# Substitutions in a nanobody against a recombinase

Target, a recombinase from Pseudomonadota: MKGRTPTTAQKHFHDDLCRHIGCIACRFEGGFNDYVSLHHIDGRTKPDAHWLVLPLCGGHHQDNGTAVAVHPYKARFEERYGAQMDLLRWCIEWLQQRDMQVPDGALIAAGMIEGT

Starting nanobody, numbered sequentially along the chain: QVQLQESGGGLVQPGGSLRLSCAASGFSKYMLFMNWVRQAPGEGREWVSSIMLSNGKTYYADSVKGRFTIARDNVKNTLYLLMDSLKSDDTAVYYCARPFGLRGNYDDDYFSWGQGTQVTVSS

Predicted structure:
Amino acid sequence: MKGRTPTTAQKHFHDDLCRHIGCIACRFEGGFNDYVSLHHIDGRTKPDAHWLVLPLCGGHHQDNGTAVAVHPYKARFEERYGAQMDLLRWCIEWLQQRDMQVPDGALIAAGMIEGT
Amino acid sequence: QVQLQESGGGLVQPGGSLRLSCAASGFSKYMLFMNWVRQAPGEGREWVSSIMLSNGKTYYADSVKGRFTIARDNVKNTLYLLMDSLKSDDTAVYYCARPFGLRGNYDDDYFSWGQGTQVTVSS
């Protein structure tokens, strides 16, 4: 099955992550890098796939020899930066603290509020 | 909302030791890192140490490496800073803080702060 197309709400959430947070792993290294793409924590085909995302720069997303990348080094990445779901929740909390709207779909998918 | 309260500060002589504590309450959600940050009189805030709560990995500023130890008691939800070989340069108000980013020195780098505890190192 091919990957899903993001909804308008998901695209706005993605834009806020990329623009306001940048690479979450670079922030852990004490830097800021807004040249990022979205890494899908649990693939692209499930209904909530586009909520479960992290903004990562090229070096932290795909191995190119410059950093500990989530692909293919998931275990080392998580040892260094924390569990990917915790990183997502951390990103969401940061946006909320700055009064940015985080769609309920993201909050439910991240386990931060209950679905109905 | 997270509430943080530091204790254990005091007056010590150079070469002395102190243990700072930070009680965390009001937690209902996820914590990834906890930090110690200090502010000397007339200075900006300086990151001191961090601990990653998931695996216990620790990080230190060069100025305190080898002398300070950060630790956490998950059962008590308490963060510690063990300070050995204290110098007059270590005189500051010490804060525990919940960070966004590992080495934040600015308020925007943190979700929440404690009220601080004074450490004074003088002969």

All structures and changes in binding were computed predictions, and none was checked by experiment.

## Trial 1: F100G

The binder's F100, in CDR3, packed against target I21, I24, R27, W90, C91 and W94. The binder with F100G was predicted to underperform the starting design, which remained the reference. The variant could not be placed confidently. Removing the ring probably left a largely hydrophobic pocket empty.

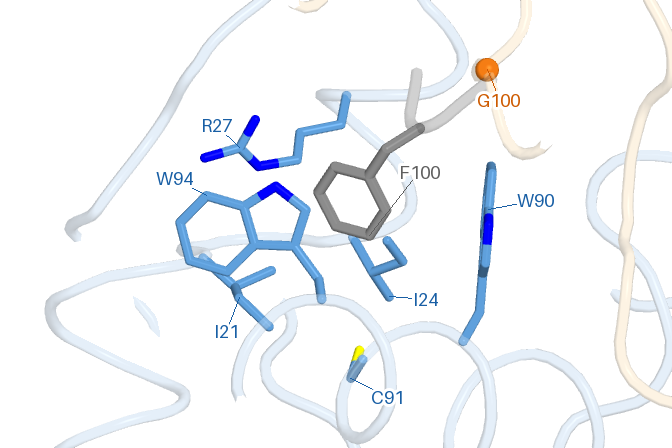
F100G laid onto the reference pose, with the old side chain gray, the new residue orange, and target I21, I24, R27, W90, C91 and W94 blue. Here and below, any dashes link polar atoms that lie close in one sampled model; the text counts only contacts that most of the models share.

## Trial 2: Y110S

Y110, in CDR3, had no steady contact with the target. With Y110S present, the binder's hold was predicted to loosen, and tyrosine was kept. No reliable pose emerged, and the contacts did not explain the loss. Tyrosine may have supported the loop's shape.

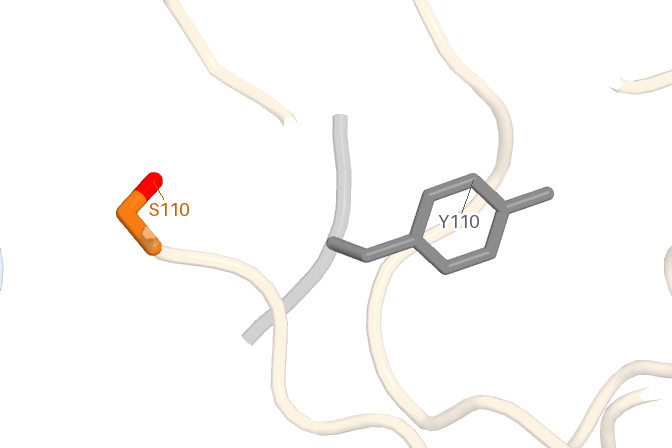
Y110S laid onto the reference pose, with no target residue close enough to draw.

## Trial 3: F100D/L102Y

In CDR3, F100 filled its pocket and L102 rested on target F28. Carrying F100D/L102Y, the modelled complex appeared less stable than the reference, and the pair was dropped. Its geometry was uncertain. Burying a carboxylate would probably be costly, although the tyrosine could also have contributed.

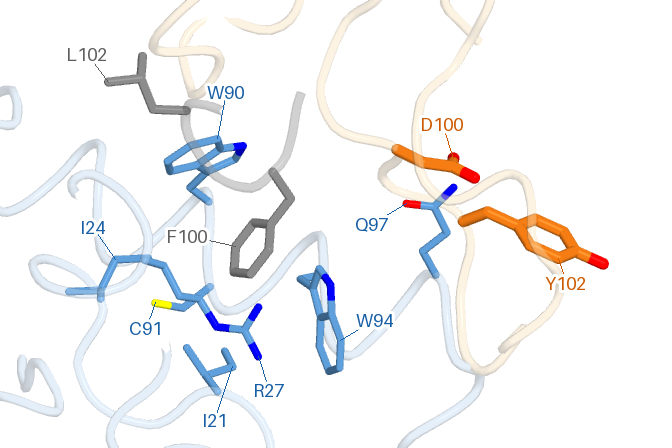
F100D/L102Y laid onto the reference pose, with target I21, I24, R27, W90, C91, W94 and Q97.

## Trial 4: F33I/P99S

F33 in CDR1 lay against target F28 and W90, while P99 in CDR3 grazed W90. The binder with F33I/P99S roughly matched the reference in predicted binding and did not replace it. No dependable pose was obtained, but isoleucine may have preserved enough hydrophobic packing.

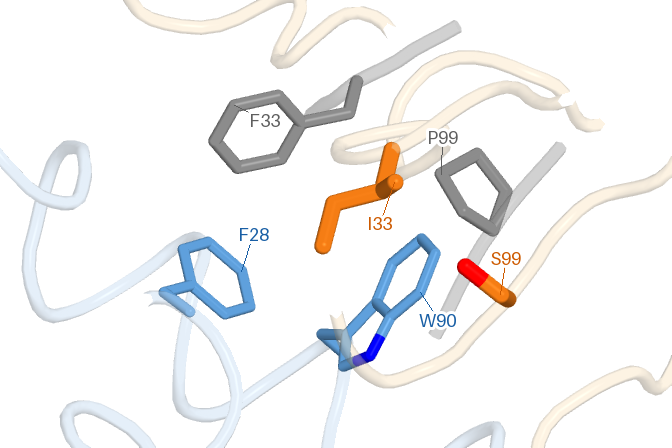
F33I/P99S beside target F28 and W90.

## Trial 5: F33Y/Y59W

This trial changed binder F33, next to target F28 and W90, together with Y59 in CDR2, which brushed target R80. With both substitutions, the predicted hold loosened, and neither was kept. The new contacts were unresolved. Either a hydroxyl in an aromatic patch or the bulkier indole could have been responsible.

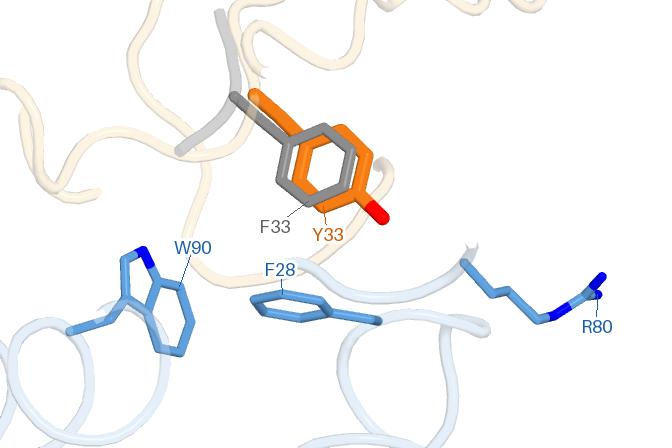
F33Y with target F28, R80 and W90.

## Trial 6: Y59F

Binder Y59, in marginal contact with target R80, lost only its hydroxyl. Carrying Y59F, the computed complex appeared about as stable as the reference, which was retained. Although the pose was uncertain, the result suggested that this hydroxyl contributed little.

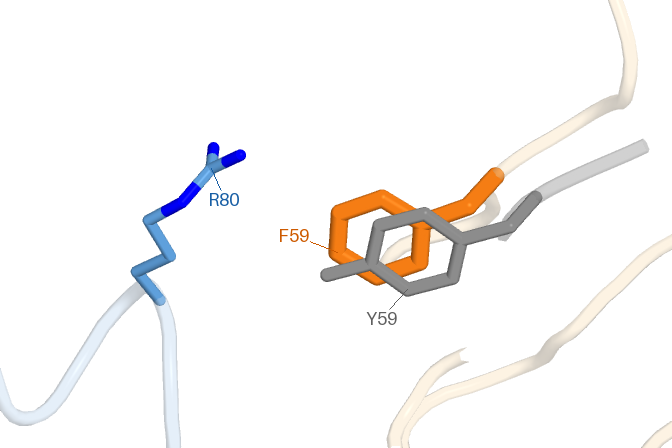
Y59F beside target R80.

## Trial 7: N105R/F111L

In CDR3, N105 had no consistent partner, whereas F111 packed against target W90, E93, W94 and Q97 and made a backbone hydrogen bond to Q97. The binder with N105R/F111L was predicted to outbind the reference by a wide margin and became the new reference.

R105 lay against target F32, despite sitting near the like-charged target R27. L111 kept only the packing with W94 and Q97. Elsewhere, binder Y30 gained contact with target W90, and binder L102 with target E29. Arginine's long chain and flat cationic group suit an aromatic neighbour, which may have helped, but neither substitution was tested alone.

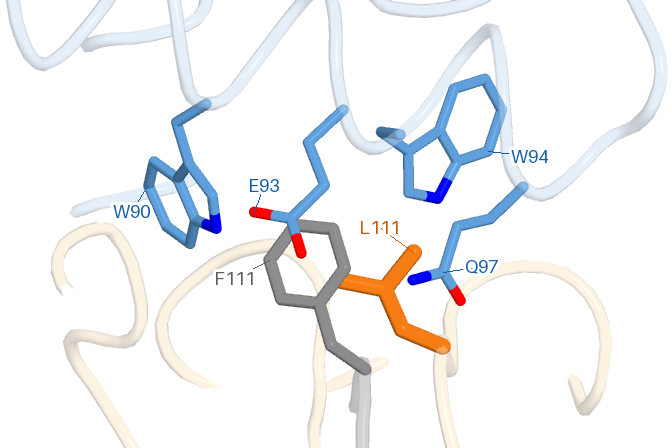
F111L with target W90, E93, W94 and Q97.

## Trial 8: L102Q

Binder L102 now touched target E29 and G30 and shared a backbone-to-backbone hydrogen bond with R27. With L102Q present, the hold was predicted to tighten, and this variant became the reference. Q102 kept those contacts and added hydrogen bonds to the backbone of target F28 and E29. Its amide probably satisfied exposed polar groups at the end of the helix, which leucine could not do.

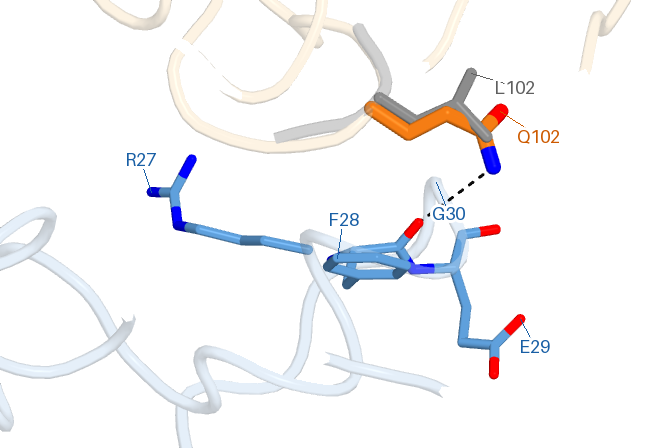
L102Q with target R27, F28, E29 and G30.

## Trial 9: G101R/L111I

In CDR3, G101 lightly touched target R27, F28 and W90, and L111 rested on W94 and Q97. Carrying G101R/L111I, the modelled complex appeared far less stable than the reference, and the pair was discarded. No pose was trustworthy. Arginine may have crowded a tight turn, or the β-branched isoleucine may have fitted poorly.

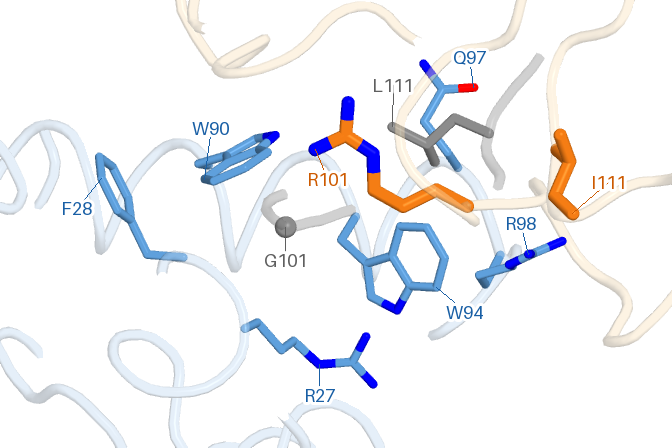
G101R/L111I laid onto the reference pose, with target R27, F28, W90, W94, Q97 and R98.

## Trial 10: P99D/F100V

Binder P99 skimmed target W90, while F100 occupied its pocket and made a backbone hydrogen bond to target R27. The binder with P99D/F100V was predicted to fall far short of the reference and was set aside. Its placement was unclear. Valine probably underfilled the pocket, and replacing proline with aspartate may have disturbed the loop.

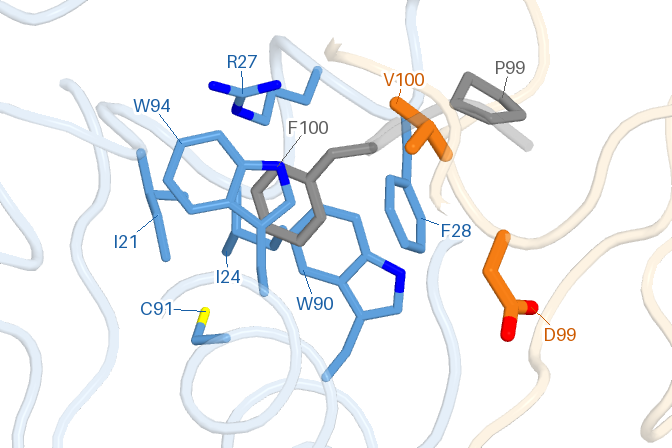
P99D/F100V with target I21, I24, R27, F28, W90, C91 and W94.

## Trial 11: S28T/Q102H

S28 in CDR1 hydrogen-bonded to target E93, and Q102 in CDR3 to the target backbone from R27 to E29. With S28T/Q102H, the predicted hold loosened sharply, so the reference stood. The new contacts could not be assigned. Histidine may have missed glutamine's bonding geometry, or threonine's methyl may have hindered the bond to E93.

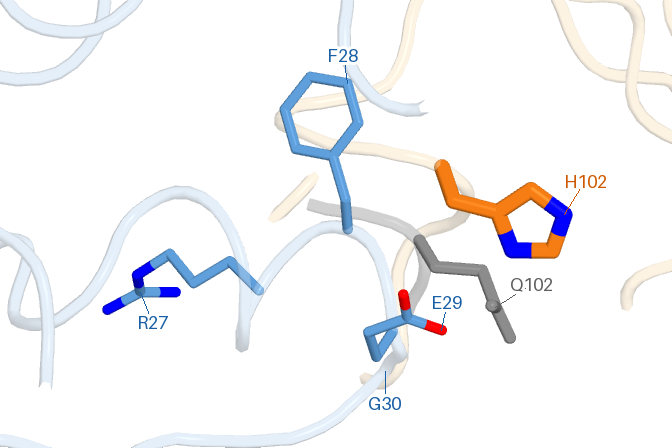
Q102H with target R27, F28, E29 and G30.

## Trial 12: Q102D

Binder Q102, bonded to that same stretch of target backbone, was changed alone. Carrying Q102D, the computed complex appeared much less stable than the reference, and glutamine stayed. No firm pose was found. Aspartate was probably too short, lacked the amide's hydrogen-bond donor, and brought negative charge near target E29.

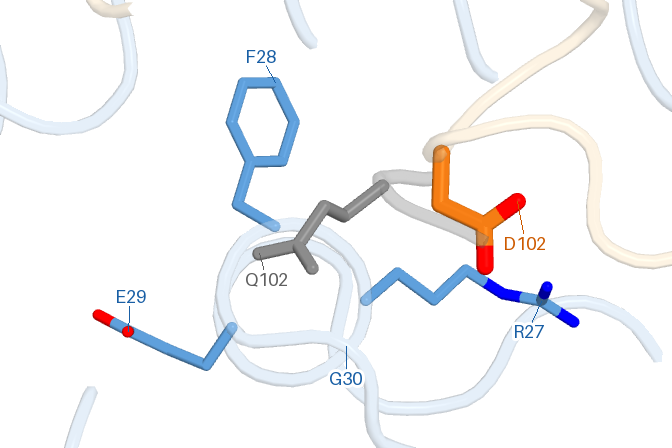
Q102D with target R27, F28, E29 and G30.

## Trial 13: F100L/G101I

Binder F100 sat between the target helices, with G101 just reaching target R27, F28 and W90. The binder with F100L/G101I was predicted to underperform the reference greatly and was not kept. It had no well-defined pose. Leucine may have been a poor substitute for the ring, or position 101 may have had no room for a side chain.

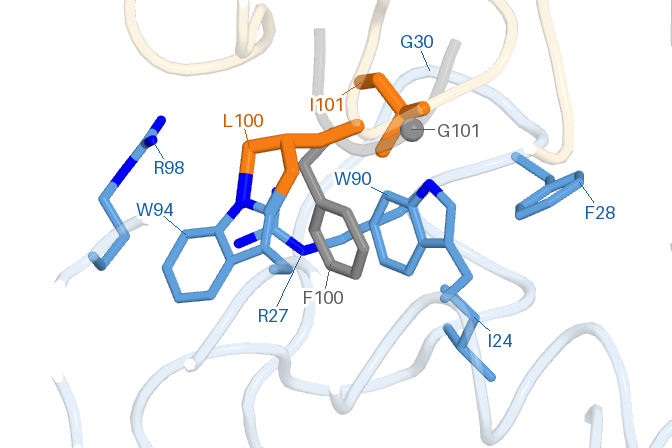
F100L/G101I with target I24, R27, F28, G30, W90, W94 and R98.

## Trial 14: Y110F

In this reference, binder Y110 made a backbone hydrogen bond to target R98. With Y110F present, the hold was predicted to loosen greatly, and tyrosine was retained. The pose was unresolved, and a backbone contact did not explain the cost of losing a hydroxyl. That group may have helped organize CDR3, consistent with the loss for the much shorter serine.

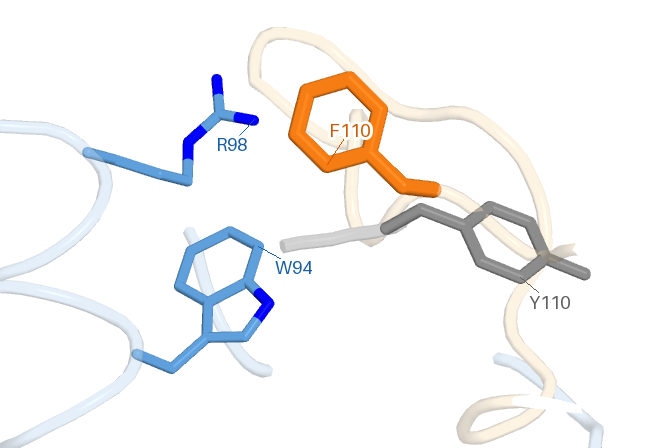
Y110F with target W94 and R98.

## Trial 15: M52Q/L111F

M52 in CDR2 lay on target F28, and L111 in CDR3 on target W94 and Q97. Carrying M52Q/L111F, the modelled complex appeared more stable than the reference, and the variant took its place.

Q52 still packed against F28. The restored F111 regained target W90 and E93 and the backbone hydrogen bond to Q97. Broader aromatic packing was a plausible reason, which would imply that trial 7 gained despite F111L, but the effect of M52Q was not separated.

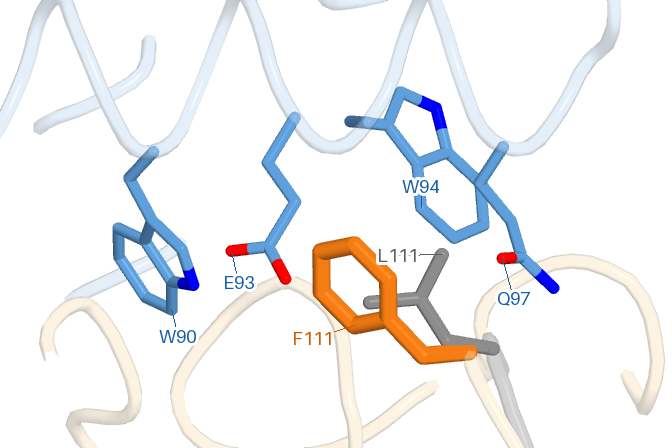
L111F with target W90, E93, W94 and Q97.

## Trial 16: F100D/D109Y

In CDR3, F100 filled the hydrophobic pocket and D109 formed a salt bridge with target R27. The binder with F100D/D109Y was predicted to bind far more weakly than the reference and was dropped. It could not be positioned reliably. Charge in the pocket and loss of the salt bridge may both have contributed.

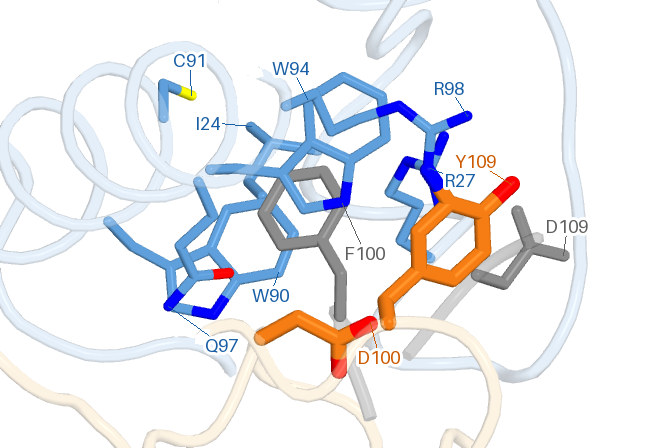
F100D/D109Y with target I24, R27, W90, C91, W94, Q97 and R98.

## What the predictions favored

The best design came from trial 15 and carried M52Q/L102Q/N105R. It had a confidently modelled interface and was predicted to bind far better than the start.

Final sequence: QVQLQESGGGLVQPGGSLRLSCAASGFSKYMLFMNWVRQAPGEGREWVSSIQLSNGKTYYADSVKGRFTIARDNVKNTLYLLMDSLKSDDTAVYYCARPFGQRGRYDDDYFSWGQGTQVTVSS

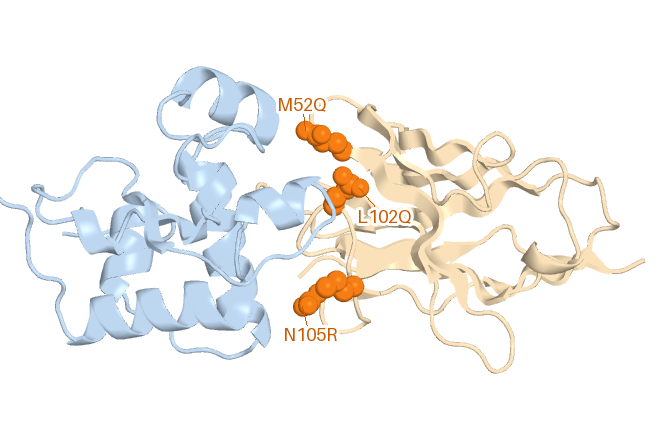
The final complex, with the target pale blue, the binder pale orange and side chains that differ from the start as orange spheres.

The predictions favored an aromatic core: binder F100 between the target helices, F111 against target W90 and W94, and Y30 and F33 around W90. Binder position 33 tolerated isoleucine alongside P99S, and position 59 did not need its hydroxyl.

Around that core, they favored a long neutral amide at binder 102 to meet the target backbone. The best model also placed binder R105 on target F32 and Q52 on target F28, paired binder D109 with target R27, and joined binder S28 and R98 to target E93.

They disfavored stripping the ring from binder F100, putting aspartate at 102, or replacing Y110 with serine or phenylalanine. Acidic or aliphatic residues at 100 and bulky ones at 101 also accompanied weaker predicted binding, though only paired substitutions tested them.